A tyrosine on one helix of the target, a PadR N-terminal domain-containing transcription regulator from Bacilli, marked this binding site. The antibody Fv rested its CDR-H3 against that residue, with the other loops spread over the surrounding surface.

Target sequence: MIPSQMLKGLLEGAILKIIQQEETYAYEISKKLNSYGFGEISEGTIYPIILRLQSNKYIKGQQKPSPQGPKRKYYTLTNEGVEQLAQFKQNWESLSKALNKLL

Starting Fv: VH: QVQLQQSGPRLVRPSQTLSLTCAISGDSITGDDKSYSWIRQSPSRGLEWLGRTFLGLFQENYYAVSVKSRITVNPDTSRNQFTLQLNSVTPEDTALYYCARDDVPTRDNPESVYWGQGTLVTVSS VL: QSALTQPASVSGSPGQSITISCTGTSSDVEDLHDVSWYQQHPDKAPKVLLYDDSQRASGVSSRFSGSKSGNTASLTISGLQAEDQADYHCSSILKGFRQVFGGGTKLTVL

In silico complex, binder last:
């Protein structure tokens, strides 16, 4: 299980990448995070992150009919979001190299 | 049932610190399915959001730009309450202060918002 | 000065429908996000009616509906009733996860 302090700041990048892979909504993001091994990250944890990403213009949302119930807000990356994801990847590469060299 | 009970002074002198407490009954303040806000209301400015606190997986505080340099929200999980502190108050901080709990909407549950009863605070000498 | 503009007052007769607008007024408000609507009776705390632009909060009548287009959101109340007489506030999330409220609209039911 990954400690919550290690996840802080990383989930934003992970969520941006999941949204880049396909237009999706909070419940599906939760499922995908679990499938990648991040653990059970609830919609309650994801929702504030999505609001922040949307308010910073990294993603945009649209209400759409869902095959499995009421309308859901689906998200896609903006151009600013793509750039933010690229910066996240670069920062992760630098951090992981430094840490792997030490460990 | 969830209830929010506010307490604190009704009169504060300019330049002092305003301290208000919001106590929650009927549920724990911890959990990623909710957040807590402080909101004030005055005739001249209407409703004004002051800040929001999440106590779930990550503890996060967000503050309005207008008060960011003067505001602190302190959770106390052992007493199941939040304390708002607003430093260096002026008469412009006179308002009816509310705390509120927002239950984050999920796949299965719509949003619910619970409000405290309000505390009218006057800042004057 | 609110970042969101609402009409100061609206009125309607029982059984009618009315619409209250909420419009962004600054360069920070290009498109509204996560618009919420609140009802406030005199001497009471606000009560959430709608969130996420158009979703009804728990226990809220289907007579309340919402919509959004660009930087303008609308609350529609159909089948007006005497108890709908109240103040109505909109809110939105701005850049940096900052919440703002409109100036409020007093609804009178005649």
């Amino acid at each position: 299980m990954i400690p919550s302090q290690m996840l802080k700041g990383l989930l934003e990048g992970a969520i941006l990448k999941i949204i880049q892979q396909e237009e999706t909504y909070a419940y599906e993001i939760s499922k995908k995070l679990n499938s990648y091994g991040f653990g059970e990250i609830s919609e309650g944890t994801i929702y504030p992150i999505i609001l922040r990403l949307q308010s910073n213009k990294y993603i945009k949302g649209q209400q759409k009919p869902s095959p499995q119930g009421p309308k859901r807000k689906y998200y896609t990356l903006t151009n600013e979001g793509v750039e933010q994801l690229a910066q996240f990847k670069q920062n992760w590469e630098s951090l992981s190299k430094a840490l792997n060299k030490l460990l | 049932q969830v209830q929010l009970q506010q307490s604190g002074p009704r009169l504060v002198r300019p330049s002092q610190t305003l301290s208000l407490t919001c106590a929650i009954s009927g549920d724990s303040i911890t959990g990623d399915d909710k957040s807590y806000s402080w909101i004030r209301q005055s005739p001249s400015r209407g409703l004004e959001w002051l800040g929001r606190t999440f106590l779930g997986l990550f503890q996060e505080n967000y503050y309005a730009v207008s008060v960011k340099s003067r505001i602190t929200v302190n959770p106390d999980t052992s007493r199941n309450q939040f304390t708002l502190q607003l430093n260096s108050v002026t008469p412009e901080d006179t308002a009816l202060y509310y705390c509120a709990r927002d239950d984050v909407p999920t796949r299965d549950n719509p949003e619910s918002v619970y409000w405290g009863q309000g505390t009218l605070v006057t800042v004057s000498s | 000065q609110s970042a969101l503009t609402q009409p100061a007052s609206v009125s309607g007769s029982p059984g009618q429908s009315i619409t209250i607008s909420c419009t962004g007024t600054s360069s920070d408000v290009e498109d509204l996000h996560d618009v919420s609507w609140y009802q406030q009776h005199p001497d009471k705390a606000p009560k959430v009616l709608l969130y996420d632009d158009s979703q009804r909060a728990s226990g809220v009548s289907s007579r309340f509906s919402g919509s959004k287009s660009g930087n303008t959101a609308s609350l529609t109340i159909s089948g007006l009733q005497a108890e709908d007489q109240a103040d109505y506030h909109c809110s939105s999330i701005l850049k940096g996860f900052r919440q703002v409220f409109g100036g409020g609209t007093k609804l009178t039911v005649l």

All structures were computed, and every statement about binding rests on a prediction rather than a measurement. Numbering is sequential along each chain. Antibody residues carry VH or VL, and all others belong to the target. Each step was compared with the working design, the best variant up to that point.

## Step 1: VH 32 and 57

VH Asp32→Thr + VH Leu57→Ile changed an aspartate that hydrogen-bonded to Ser42 and Thr45 and a leucine lying against Ser4 and Thr45. Predicted binding was much weaker, and the complex could not be modelled reliably. Both replacements branch near the backbone and may have fitted poorly, but their effects were not separated.

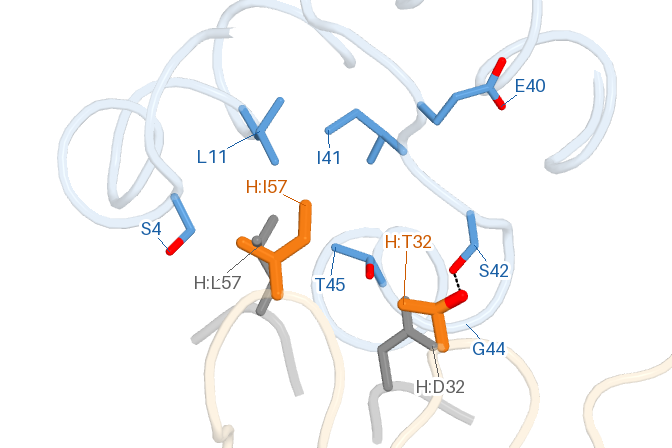
VH Asp32→Thr + VH Leu57→Ile near Ser4, Ser42 and Thr45, with old side chains gray, new ones orange and target residues blue. Throughout, dashed lines are the polar contacts of just the one model drawn; only those that persist from model to model count as bonds in the text.

## Step 2: VH 58 and VL 52

In VH Phe58→Tyr + VL Asp52→Arg, the original ring sat among Ser4, Leu7, Lys8 and Leu11, while the aspartate bonded to Gln63 and Lys73. The predicted effect was strongly negative. No dependable structure emerged, though a hydroxyl in a greasy patch and a positive charge facing Lys73 were both plausible liabilities.

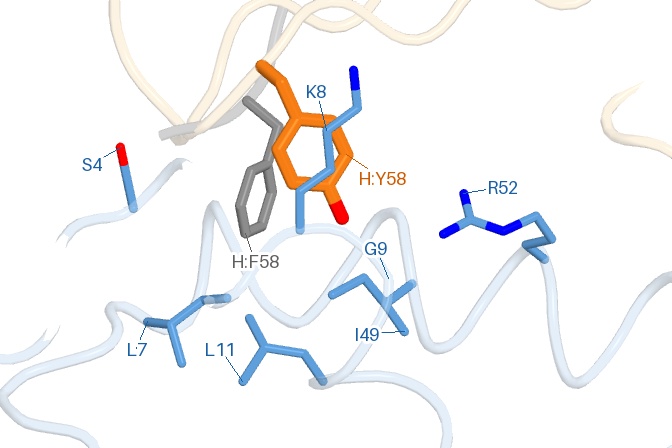
VH Phe58→Tyr beside Ser4, Leu7, Lys8 and Leu11.

## Step 3: VL 96

VL Gly96→His replaced a glycine whose backbone hydrogen-bonded to Asn56. The variant was far less likely to bind, by the model, and its placement was uncertain. CDR-L3 may have needed glycine's small size or backbone freedom.

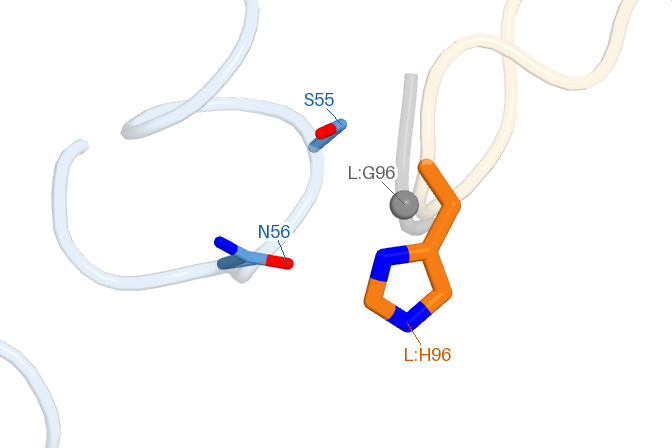
VL Gly96→His near Ser55 and Asn56.

## Step 4: VH 107 and VL 97

Next came VH Arg107→Asp + VL Phe97→Arg. The arginine had touched Tyr27, Glu43 and the like-charged Arg72, and the phenylalanine covered Leu51. This pair was expected to reduce affinity sharply, and it gave no trustworthy pose. Lost packing may have outweighed any relief of repulsion at Arg72.

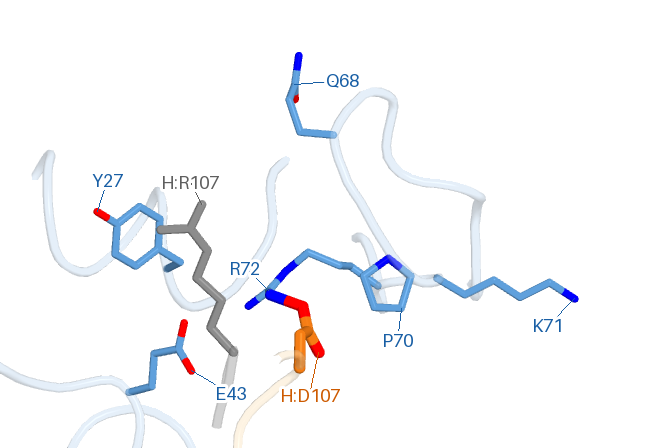
VH Arg107→Asp with Tyr27, Glu43 and Arg72.

## Step 5: VH 105 and VL 95

VH Pro105→Val + VL Lys95→Tyr altered a proline resting on Tyr47, the helix tyrosine, and a lysine that only grazed Ser55 and Asn56. Predicted binding was reduced. The new contacts could not be established, but losing proline's rigidity might have loosened CDR-H3.

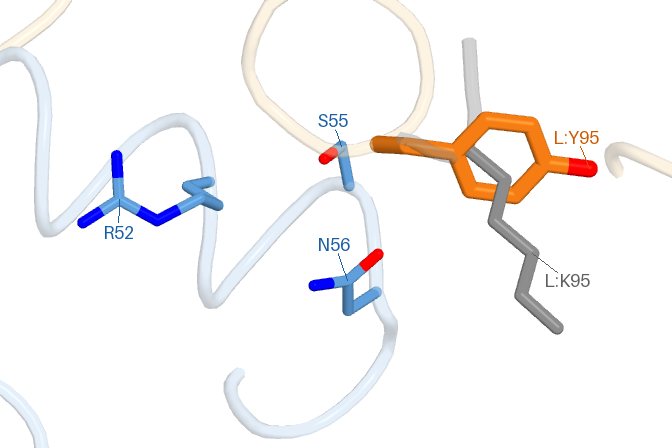
VL Lys95→Tyr laid onto the earlier design's pose, near Arg52, Ser55 and Asn56.

## Step 6: VH 104

VH Val104→Leu lengthened another side chain lying against Tyr47. Predicted binding was far weaker, with no reliable arrangement of the complex. Such a penalty for a conservative substitution suggested a snug fit that depended on valine's shape.

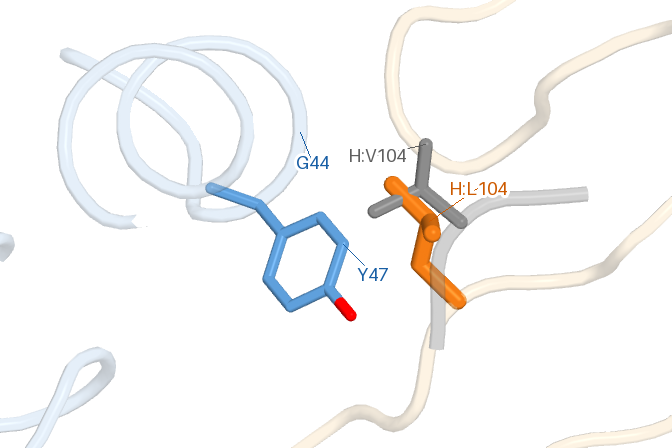
VH Val104→Leu beside Gly44 and Tyr47.

## Step 7: VL 33

Still on the starting Fv, VL His33→Asp replaced a histidine in marginal contact with Gln54 and Lys57. Predicted binding was greatly improved, and this became the working design.

The aspartate settled against Gln54 and formed a salt bridge with Lys57, which also gained a hydrogen bond to the VL Asp31 backbone. VL Ile93 reached Leu51, and VL Asp53 took over the Lys73 salt bridge from VL Asp52. Placing a complementary charge beside Lys57 probably drove the gain.

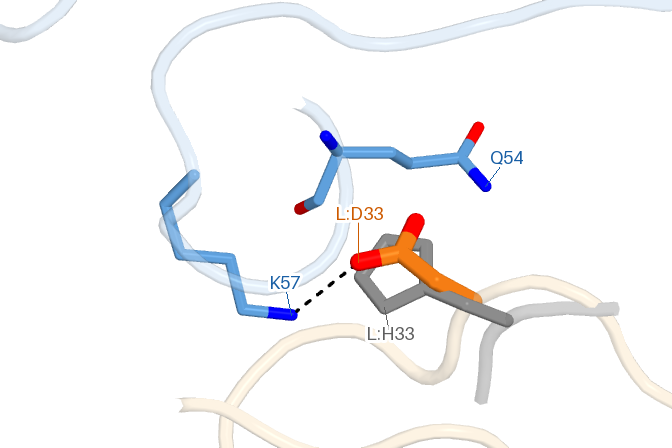
VL His33→Asp with Gln54 and Lys57.

## Step 8: VL 52

VL Asp52→Pro changed a residue that now touched Lys73 and bonded through its backbone to Gln63. Predicted binding was essentially unchanged, so the aspartate stayed. Proline made no lasting target contact, but new packing elsewhere, including VL Asp53 against Gln63, may have compensated.

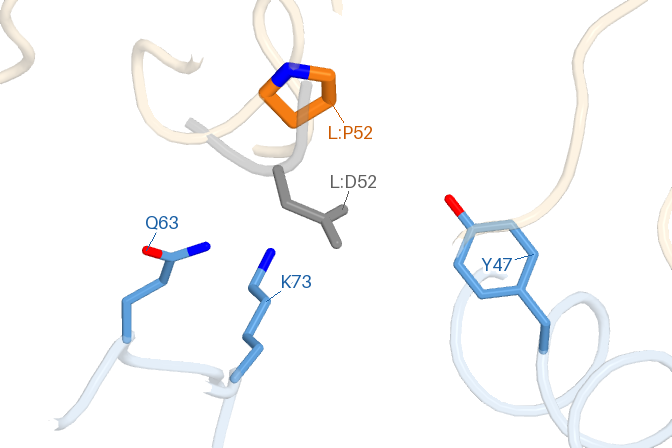
VL Asp52→Pro near Tyr47, Gln63 and Lys73.

## Step 9: VL 55 and 95

VL Gln55→Glu + VL Lys95→Ala replaced a glutamine hydrogen-bonded to Gln63 and the Lys71 backbone, and the lysine brushing Ser55. The predicted effect was negative. Glutamate still touched Gln63 but lost those bonds, while alanine remained peripheral. Removing the amide's hydrogen-bond donor was a likely cause, although it was not tested alone.

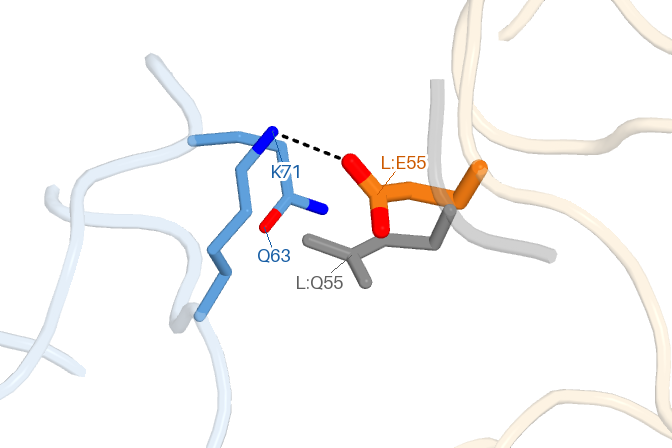
VL Gln55→Glu beside Gln63 and Lys71.

## Step 10: VH 54 and VL 34

Before VH Phe54→Tyr + VL Asp34→Glu, the ring contacted Tyr47 and Pro48, and the aspartate touched Leu51. The pair was expected to enhance affinity, and both substitutions were carried forward.

Tyrosine retained the Pro48 contact. Glutamate stayed on Leu51 while adding a hydrogen bond to Gln54 and a salt bridge to Lys73. Its longer reach may have helped, but the credit could not be divided.

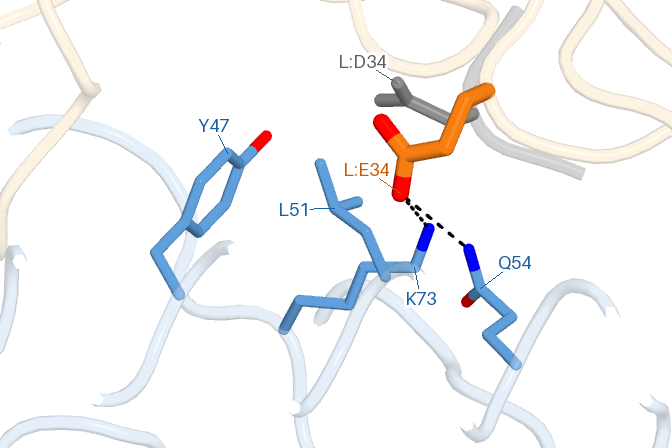
VL Asp34→Glu among Tyr47, Leu51, Gln54 and Lys73.

## Step 11: VH 57 and VL 34

VH Leu57→Thr + VL Glu34→Asn exchanged the leucine on Ser4 and Thr45 and the new glutamate spanning Leu51, Gln54 and Lys73. Predicted binding was stronger, making this the working design.

Threonine both touched and hydrogen-bonded to Thr45. Asparagine kept the Leu51 and Gln54 contacts without the salt bridge, and VL Asp52 gained a hydrogen bond to Tyr47. A better polar match at Thr45 was one plausible contributor to the joint effect.

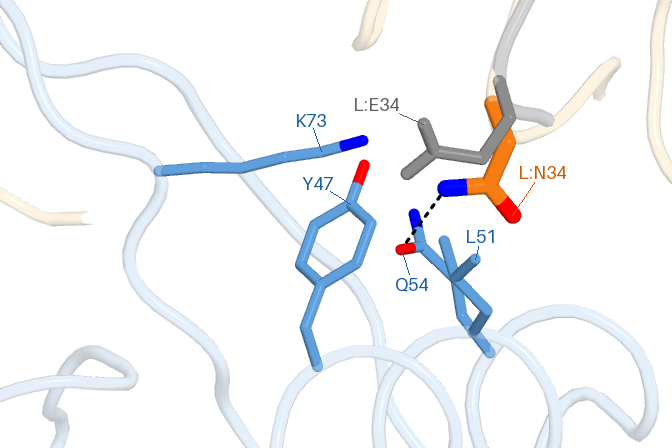
VL Glu34→Asn with Tyr47, Leu51, Gln54 and Lys73.

## Step 12: VL 34

VL Asn34→Gln extended the amide that contacted Leu51 and bonded to Gln54. By the model, this variant was less likely to bind. Glutamine kept only Leu51, and VL Asp31 and VL Asp33 lost their bonds to Lys57. Since the similarly long glutamate had been accommodated, a disturbed CDR-L1 network seemed a better explanation than length alone.

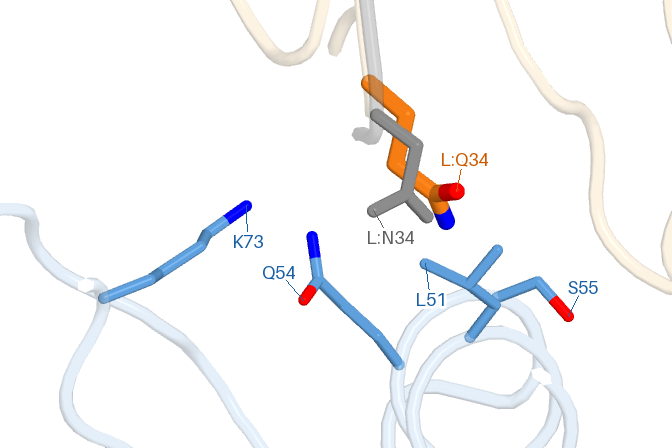
VL Asn34→Gln near Leu51, Gln54 and Lys73.

## Step 13: VH 58

VH Phe58→Arg replaced the ring nestled among Ser4, Leu7, Lys8, Leu11 and Thr45. Predicted binding was greatly reduced. Arginine touched only Lys8, and neighbouring VH Thr57 lost its bond to Thr45. A flexible, charged side chain apparently could not replace a nonpolar ring against these leucines.

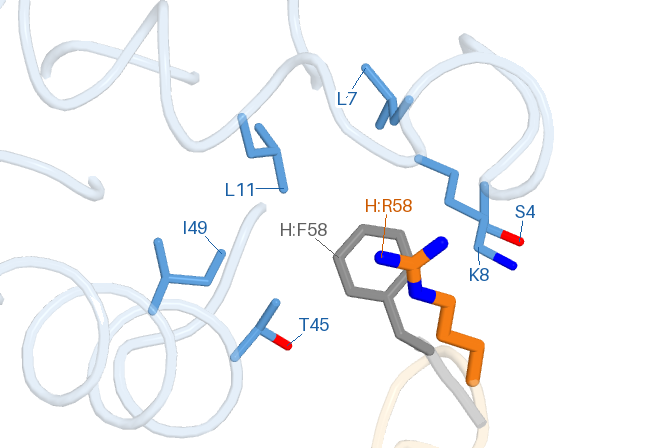
VH Phe58→Arg beside Leu7, Lys8, Leu11 and Thr45.

## Step 14: VH 60

VH Glu60→Asp shortened an acid that touched Lys8 and formed a salt bridge with Arg52. The predicted effect was about neutral, and glutamate was retained. Aspartate paired with Lys8 instead, possibly an even trade. VL Asn34 also lost its Gln54 hydrogen bond, suggesting that this bond was not essential.

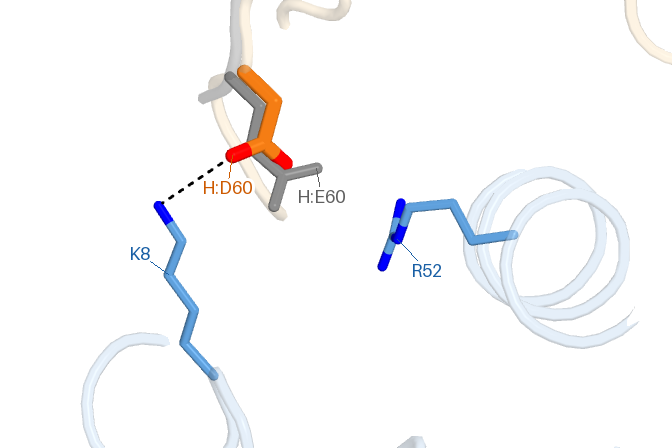
VH Glu60→Asp with Lys8 and Arg52.

## Step 15: VH 32 and VL 97

VH Asp32→Ser + VL Phe97→Glu changed the aspartate bonded to Ser42 and Thr45 and the ring covering Leu51 and Arg52. Predicted binding was much weaker.

The Fv shifted, leaving serine barely in reach of Ser42 and Gly44. Glutamate touched Arg52 but not Leu51, and VH Glu60 and VH Tyr62 lost contacts with Arg52. Weakening both anchors together may have let the pose slip.

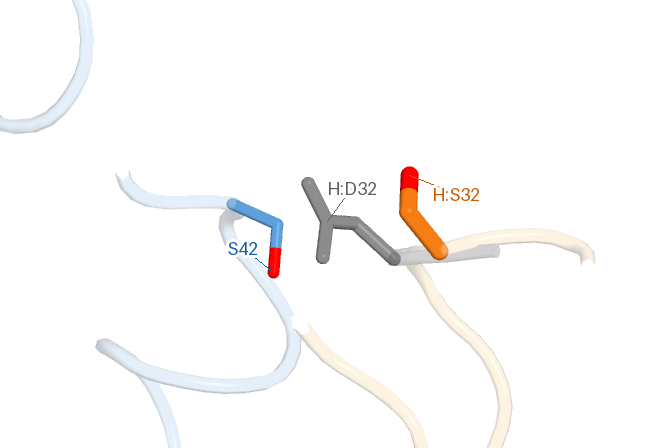
VH Asp32→Ser near Ser42, with the old binder laid onto the new pose.

## Step 16: VH 32 and VL 55

VH Asp32→Ser + VL Gln55→Trp replaced the same aspartate, now along with the glutamine bonded to Gln63 and Lys71. The combination was expected to reduce affinity.

Serine bonded to Ser42 but not Thr45, and tryptophan lay against Gln63 and Lys71 without hydrogen bonds. Either loss could have mattered. The milder penalty than in step 15 hinted that removing VL Phe97 had contributed there.

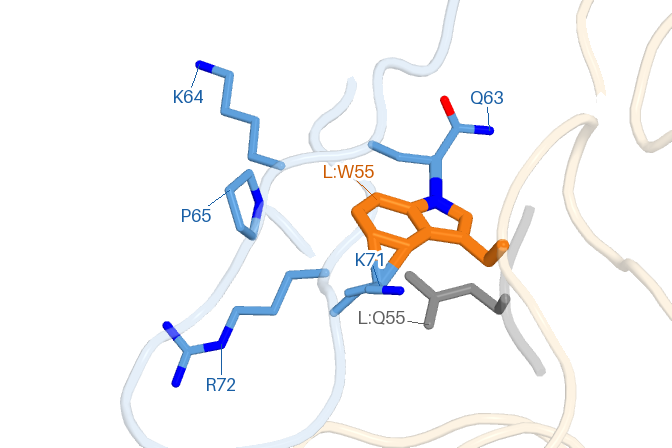
VL Gln55→Trp beside Gln63, Pro65 and Lys71.

## The resulting design and what the site favored

The best design came from step 11: VH: QVQLQQSGPRLVRPSQTLSLTCAISGDSITGDDKSYSWIRQSPSRGLEWLGRTYLGTFQENYYAVSVKSRITVNPDTSRNQFTLQLNSVTPEDTALYYCARDDVPTRDNPESVYWGQGTLVTVSS VL: QSALTQPASVSGSPGQSITISCTGTSSDVEDLDNVSWYQQHPDKAPKVLLYDDSQRASGVSSRFSGSKSGNTASLTISGLQAEDQADYHCSSILKGFRQVFGGGTKLTVL

It differed from the start by VH Phe54→Tyr + VH Leu57→Thr + VL His33→Asp + VL Asp34→Asn. Its predicted binding was far stronger, though confidence in the modelled interface was only moderate.

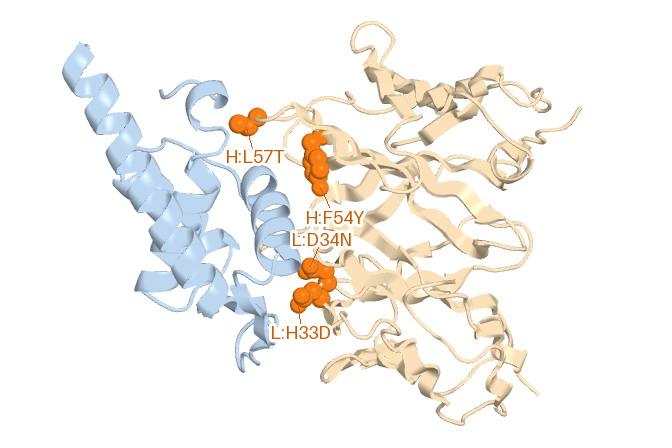
The whole final complex, with the target pale blue, the binder pale orange and side chains that differ from the start as orange spheres.

The predictions favored closely fitted nonpolar contacts: VH Phe58 on Leu7 and Leu11, VH Val104 and VH Pro105 on Tyr47, and VL Phe97 on Leu51. Around them, the clearest gain came from an acid at VL 33 facing Lys57. Asparagine was preferred to glutamine at VL 34.

Paired substitutions gave less direct support for aspartate at VH 32 and threonine at VH 57 around Thr45, tyrosine at VH 54 on Pro48, a long arginine at VH 107 on Tyr27, and an amide at VL 55 near Gln63. VL 52 tolerated proline, and VH 60 accepted either acid.

The predictions disfavored extra bulk at VH 104 or VL 96, and variants that put charge in place of the phenylalanine anchors or gave up hydrogen bonds to Thr45 and the Lys71 backbone.